# Changing a minibinder against RNA 2',3'-cyclic phosphodiesterase

The target was an RNA 2',3'-cyclic phosphodiesterase, or possibly one domain of it, from Bacteria candidate phyla.

Target sequence: MSYFLGFFPDQKANYKIRKVVGEVGRIFRDFDIPVRWVKPETFHISLYILGDHFNIIQRFLLSRKIQRISFEPFTISLGKIKLGISRKYKELVYLDINEGGEELRELLHIVRKEIPGKDSSTFVPHLTIGRVSKDLSEEEYRNLVKDIHNISKSLNIEEISFTVNEMYLVKSKQGVYSLVMKFDAKSNMLS

Starting binder: MTEEEIEDKHFKDFMEIVRKHGDDNGYTDEMEKEFKELVKKYKPLSDFAVKQIKLLMKVAKNL

All structures and outcomes here were computed by a model, and none was measured.

## 1. p.Met15Phe and p.Glu30Asp

With p.Met15Phe and p.Glu30Asp, the binder was far less likely to bind, by the model. Met15, in its first helix, had packed against target Phe60, Ser63, Arg64 and Met181, while Glu30 had no stable contact. No reliable complex emerged to show what went wrong, and the start remained the working design.

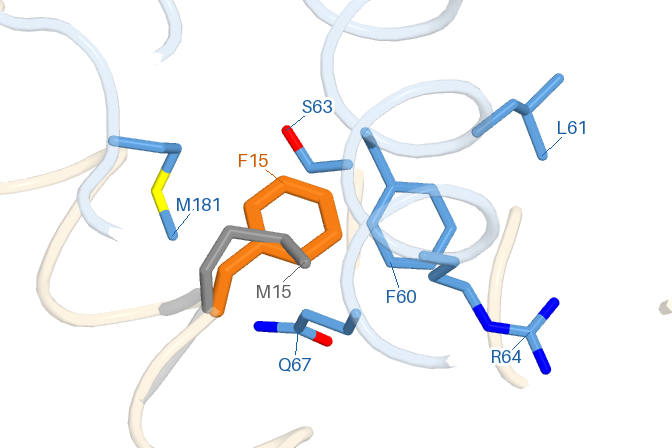
p.Met15Phe overlaid on the earlier pose near target Phe60, Arg64 and Met181, with the old side chain gray, the new orange and the target blue. Dashes in these pictures mark polar contacts in a single prediction; a bond that most other predictions lack is treated as absent in the text.

## 2. p.Gln52Asn and p.Asn62Lys

The changes p.Gln52Asn and p.Asn62Lys, both in the third helix, made predicted binding more likely. The shorter Asn52 still lay against target Ile56, and position 62 still had no lasting contact. Elsewhere, the binder's Met15 backbone gained a hydrogen bond to target Gln67, though the contacts did not show which change helped. This became the working design.

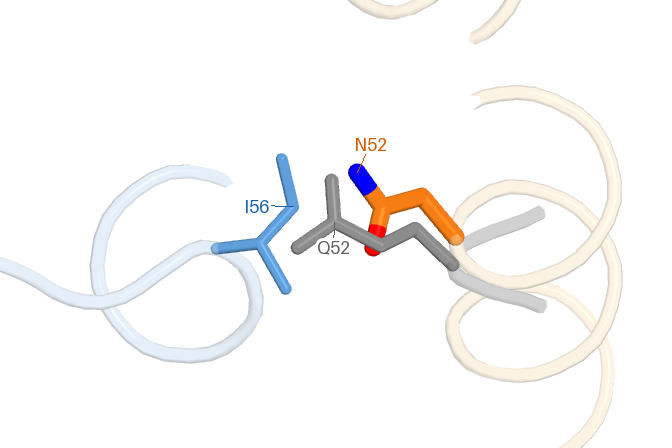
p.Gln52Asn beside target Ile56.

## 3. p.Phe11Trp and p.Arg19Lys

The model rated p.Phe11Trp with p.Arg19Lys much less likely to bind. Phe11 had sat among target Ile56, Arg59, Phe60, Val180 and Met181, spanning helix and strand, whereas Arg19 only grazed target Gln67. The candidate could not be placed reliably and was dropped; tryptophan may have fitted that largely hydrophobic site poorly.

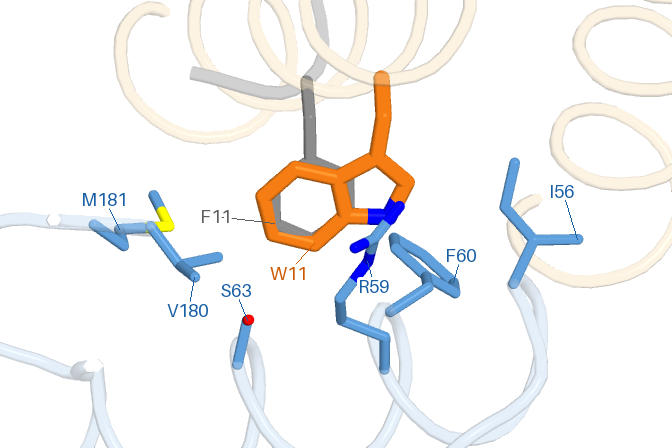
p.Phe11Trp among target Ile56, Phe60 and Met181.

## 4. p.Lys12Arg and p.Asp23Val

Together, p.Lys12Arg and p.Asp23Val gave a design more likely to bind, by the model. Arg12 kept lysine's hydrogen bond to the backbone of target Leu179 and its packing on Val180, and also reached Met181.

In the binder's loop, Asp23 had formed salt bridges with target Arg64 and Arg68. Val23 instead packed against Arg64 and Gln67 and hydrogen-bonded to Arg64 through its own backbone. The binder's Asp24 took over the bridge to Arg68, which may have offset the lost charge. Both changes entered the working design.

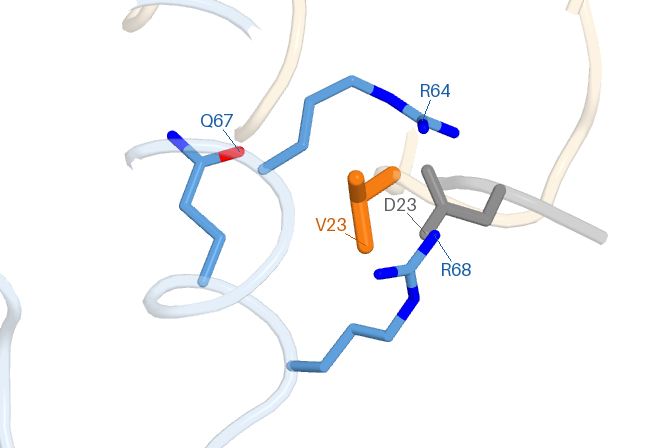
p.Asp23Val near target Arg64, Gln67 and Arg68.

## 5. p.Leu55Phe and p.Val59Leu

Binding became far less likely, by the model, after p.Leu55Phe and p.Val59Leu. Both original residues had rested on target Ile57, and Val59 also met Phe60. Larger side chains may have crowded the third helix against the target, but no dependable structure confirmed this. Neither was kept.

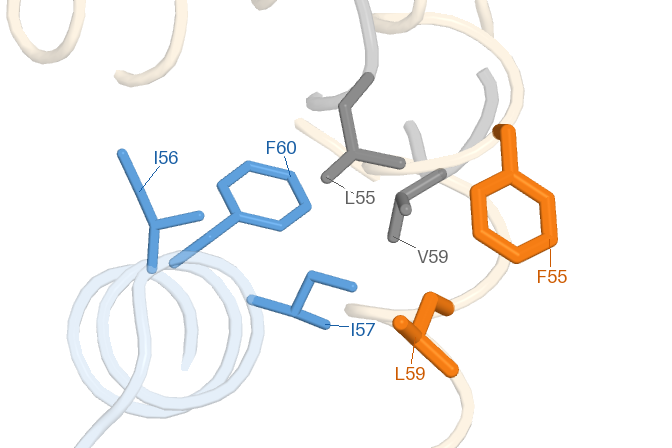
p.Leu55Phe and p.Val59Leu overlaid on the earlier pose, with target Ile56, Ile57 and Phe60.

## 6. p.His10Leu and p.Phe14Met

The candidate carrying p.His10Leu and p.Phe14Met was predicted to be much less likely to bind. His10 had only brushed target Ile56, while Phe14 had packed against target Phe60. Losing that aromatic pairing was a plausible cause, although the new placement was uncertain. The pair was discarded.

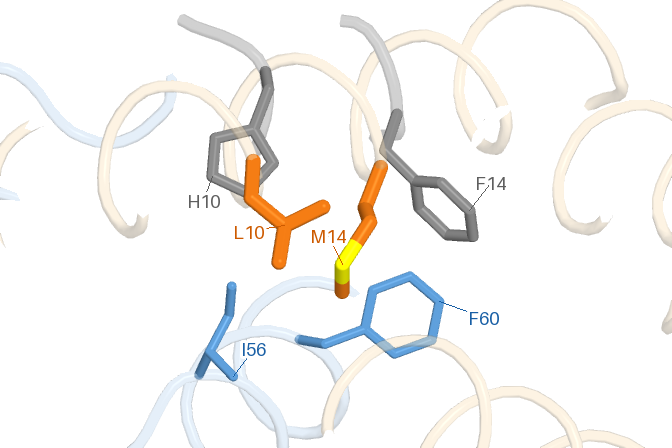
p.His10Leu and p.Phe14Met near target Ile56 and Phe60.

## 7. p.Leu56Phe and p.Ala60Val

Introducing p.Leu56Phe and p.Ala60Val sharply lowered the modelled likelihood of binding. The binder's Leu56 had touched target Ile56 and Phe60, and its Ala60 also lay against Phe60. The added bulk perhaps left that ring too little room. The model found no convincing arrangement, and the working design stood.

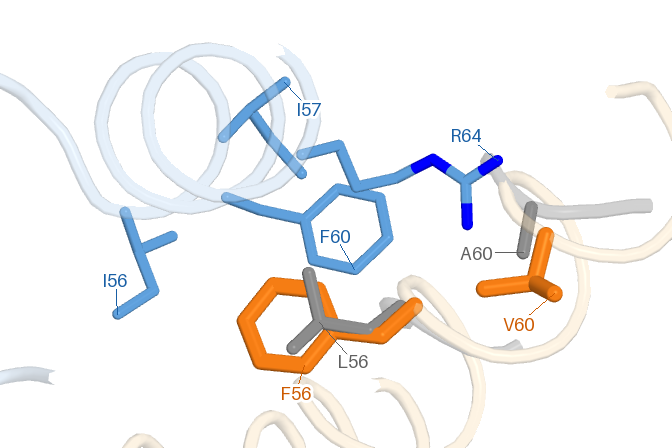
p.Leu56Phe and p.Ala60Val around target Ile56, Ile57 and Phe60.

## 8. p.Phe11Gln and p.Leu56Val

With p.Phe11Gln and p.Leu56Val, predicted binding was again far less likely. Both original side chains had covered target Ile56 and Phe60, and a polar amide and a shorter valine would probably cover them less well. The candidate had no trustworthy placement and was set aside.

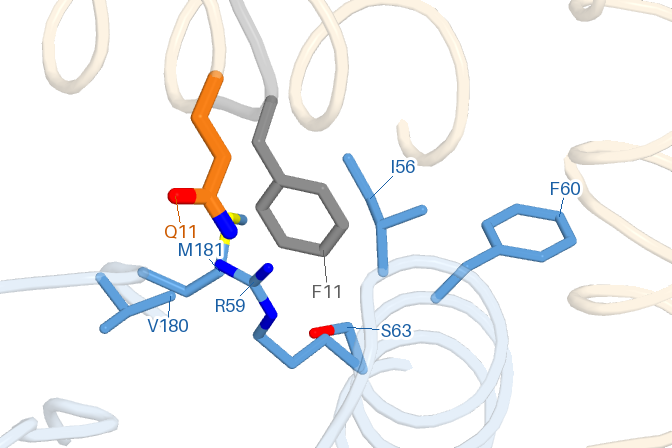
p.Phe11Gln overlaid on the earlier pose, among target Ile56, Phe60 and Met181.

## 9. p.Arg12Lys and p.Val23Gly

The pair p.Arg12Lys and p.Val23Gly left the binder much less likely to bind, by the model, and was rejected. No clear complex formed. Lys12 had already supported the bond to target Leu179 in earlier designs, so suspicion fell on glycine, which removed the side chain facing target Arg64 and Gln67 and may have loosened the loop.

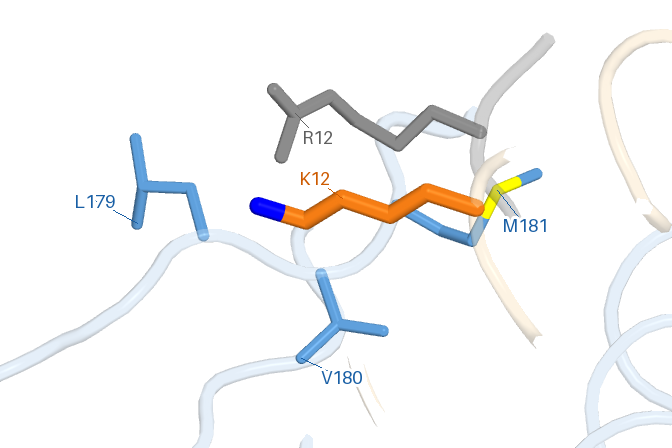
p.Arg12Lys beside target Leu179, Val180 and Met181.

## 10. p.Phe11Tyr and p.Leu56Ile

The model judged p.Phe11Tyr with p.Leu56Ile far less likely to bind. These changes added only a hydroxyl and moved a branch, yet the binder no longer settled reliably on the target. Packing around target Ile56 and Phe60 seemed sensitive to exact shape, and neither change was retained.

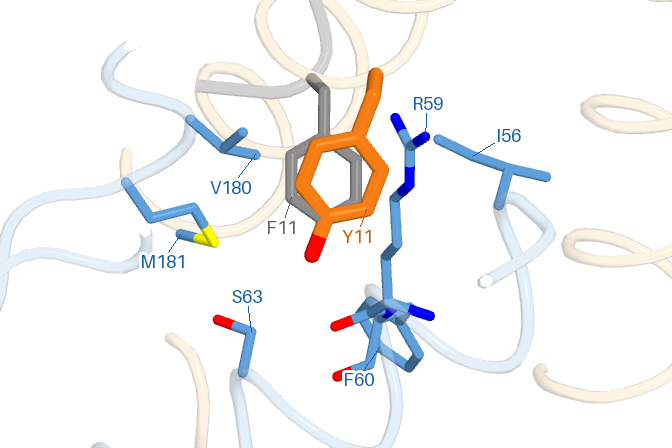
p.Phe11Tyr among target Ile56, Arg59, Phe60 and Met181.

## 11. p.Phe11Asn and p.Arg12Ile

Combining p.Phe11Asn and p.Arg12Ile made binding much less likely in the model. Asn11 reached only target Ile56, giving up Arg59, Phe60, Val180 and Met181. Ile12 still touched target Val180 but lost Met181 and, lacking a side-chain donor, the hydrogen bond to Leu179. Both losses probably mattered, and the candidate was dropped.

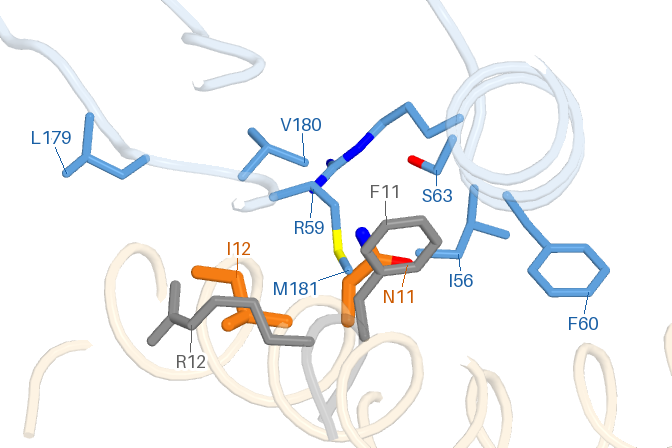
p.Phe11Asn and p.Arg12Ile near target Ile56, Phe60, Leu179 and Val180.

## 12. p.Met15Phe and p.Glu16Asp

When p.Met15Phe came with p.Glu16Asp, the result was far less likely to bind, by the model. Met15 had packed between the target's helix and its Met181, and Glu16 had no persistent contact. Aspartate suits helices less well than glutamate, but without a reliable complex the cause stayed open. The working design was unchanged.

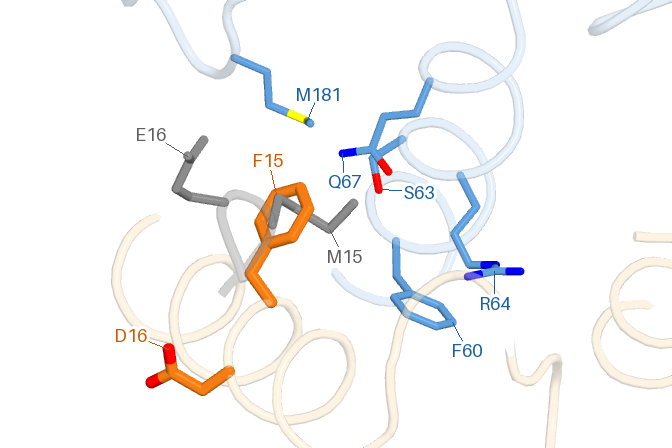
p.Met15Phe and p.Glu16Asp near target Phe60, Arg64, Gln67 and Met181.

## 13. p.Phe11Leu and p.Val59Met

Predicted binding was much less likely with p.Phe11Leu and p.Val59Met. Leucine was hydrophobic but lacked the flat ring that had reached from target Phe60 to Val180, and methionine put a longer chain where valine had met target Ile57 and Phe60. Either could explain the uncertain placement, and neither was kept.

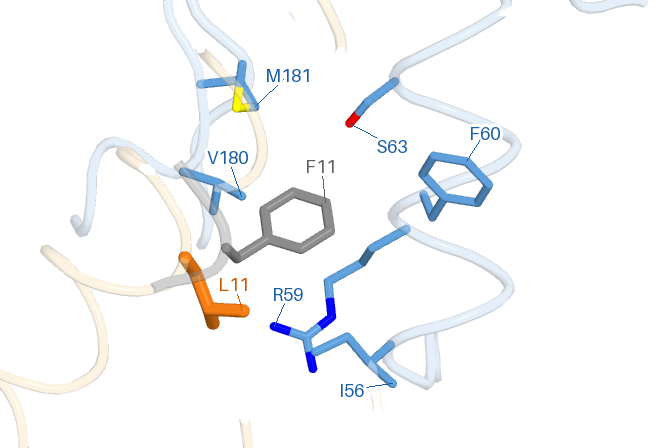
p.Phe11Leu overlaid on the earlier pose, with target Ile56, Phe60 and Val180.

## 14. p.Arg12Asn and p.Val59Ile

The changes p.Arg12Asn and p.Val59Ile produced a candidate far less likely to bind, by the model. Ile59 preserved the packing on target Ile57 and Phe60, but the short Asn12 lost the bond to target Leu179 and only skimmed Val180 and Met181, making it the likelier cause. Binder Glu4 gained a salt bridge to target Lys173, while binder Val23 stopped packing on Arg64. The candidate was discarded.

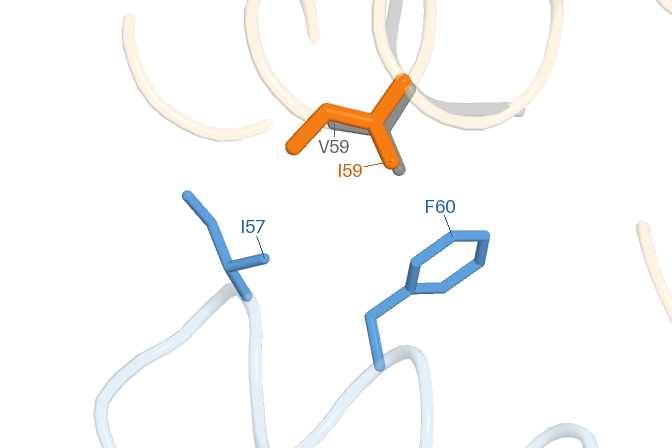
p.Val59Ile beside target Ile57 and Phe60.

## 15. p.Phe11Met and p.Met15Arg

For p.Phe11Met with p.Met15Arg, the computed likelihood of binding fell steeply. Both original residues had packed on target Phe60 and Met181. The changes removed a ring and brought positive charge near target Arg64, either of which might disrupt this patch. No credible complex resulted, and the working design held.

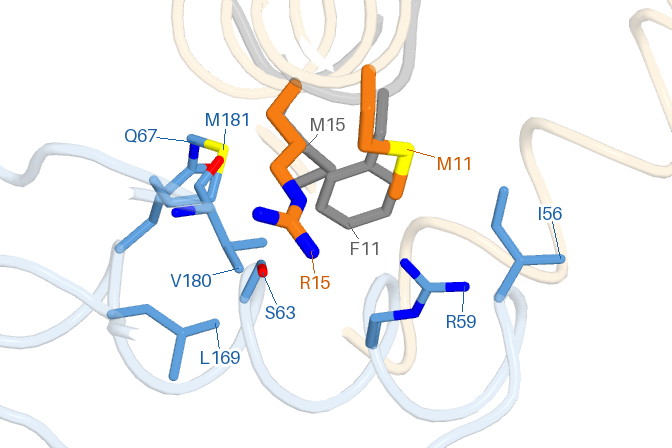
p.Phe11Met and p.Met15Arg overlaid on the earlier pose, near target Ile56, Ser63, Gln67 and Met181.

## 16. p.Phe11His and p.Arg12Gln

Carrying p.Phe11His and p.Arg12Gln, the binder was much less likely to bind, by the model. Histidine offered target Phe60 a smaller, more polar ring, and glutamine may have been too short for the backbone of target Leu179. The placement was too doubtful to check either idea, and both changes were rejected.

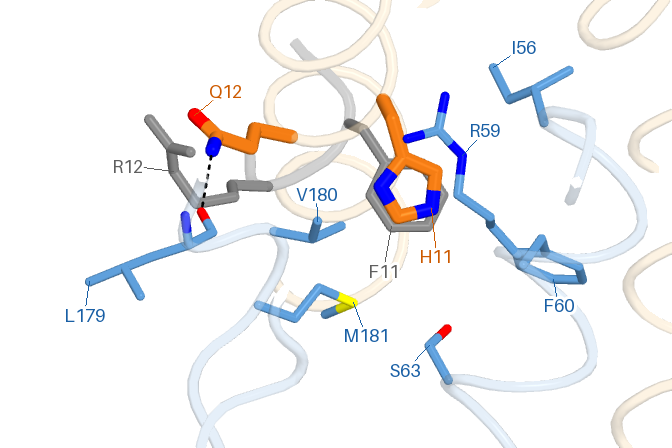
p.Phe11His and p.Arg12Gln near target Phe60, Leu179 and Met181.

## 17. p.His10Ala and p.Met15Phe

With p.His10Ala and p.Met15Phe, the binder was far more likely to bind, by the model. Ala10 gave up histidine's faint contact with target Ile56. Phe15 kept methionine's packing partners and extended to target Gln67 and Phe183, though its backbone no longer bonded to Gln67. Binder Arg19 now hydrogen-bonded to that glutamine, Val18 packed on target Phe60 and Arg12 on target Leu179, while Val23 lost its packing on Arg64.

The ring appeared to fill the space between target helix and strand more fully. Yet it had fared badly in candidates 1 and 12, so its value seemed to depend on the accompanying changes, and neither change here could take sole credit. Both were kept.

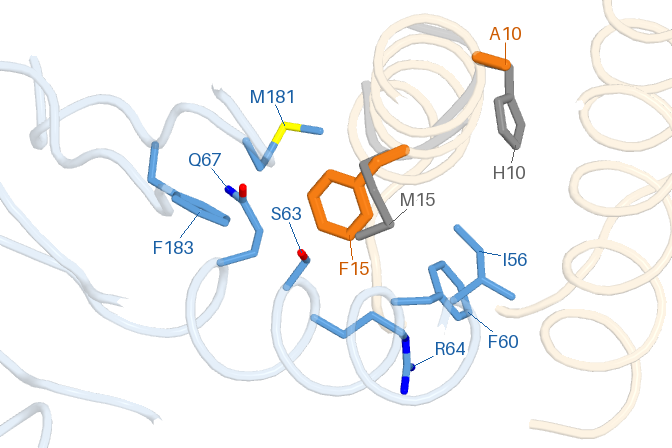
p.His10Ala and p.Met15Phe with target Ile56, Phe60, Gln67, Met181 and Phe183.

## What the predictions favor

Candidate 17 was the best overall, with a confidently modelled interface, and was predicted to be far more likely to bind than the start. It carried p.His10Ala, p.Lys12Arg, p.Met15Phe, p.Asp23Val, p.Gln52Asn and p.Asn62Lys.

Final binder: MTEEEIEDKAFRDFFEIVRKHGVDNGYTDEMEKEFKELVKKYKPLSDFAVKNIKLLMKVAKKL

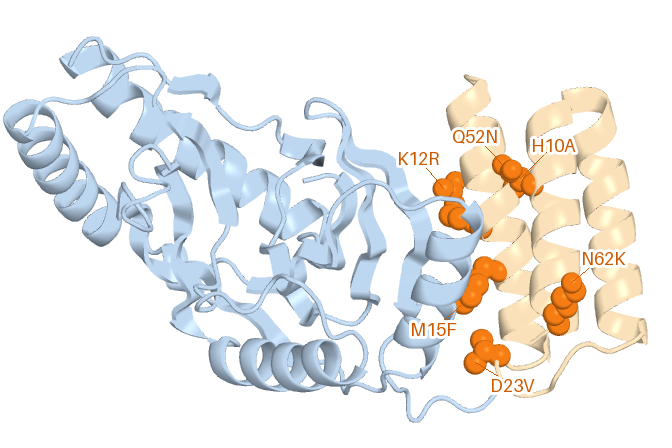
The final complex, with the target pale blue, the binder pale orange and side chains differing from the start as orange spheres.

The predictions favored a close hydrophobic fit around target Phe60 and its neighbors Ile56, Ile57 and Met181. The binder's first helix supplied Phe11, Phe14, Val18 and, alongside Ala10, Phe15. Its third helix supplied the aliphatic Leu55, Leu56, Val59 and Ala60.

Around that core, the model favored a long hydrogen-bond donor at binder position 12 for the backbone of target Leu179. Binder Arg19 and Val23 met target Gln67, and the acidic Glu4, Asp8 and Asp24 paired with target Lys171, Lys173 and Arg68.

The predictions argued against replacing Phe11 or Phe14, shortening residue 12, placing arginine at 15 or glycine at 23, and enlarging or reshaping the third helix's hydrophobic side chains. Because every candidate carried two changes, these cautions applied most firmly to the pairs tested.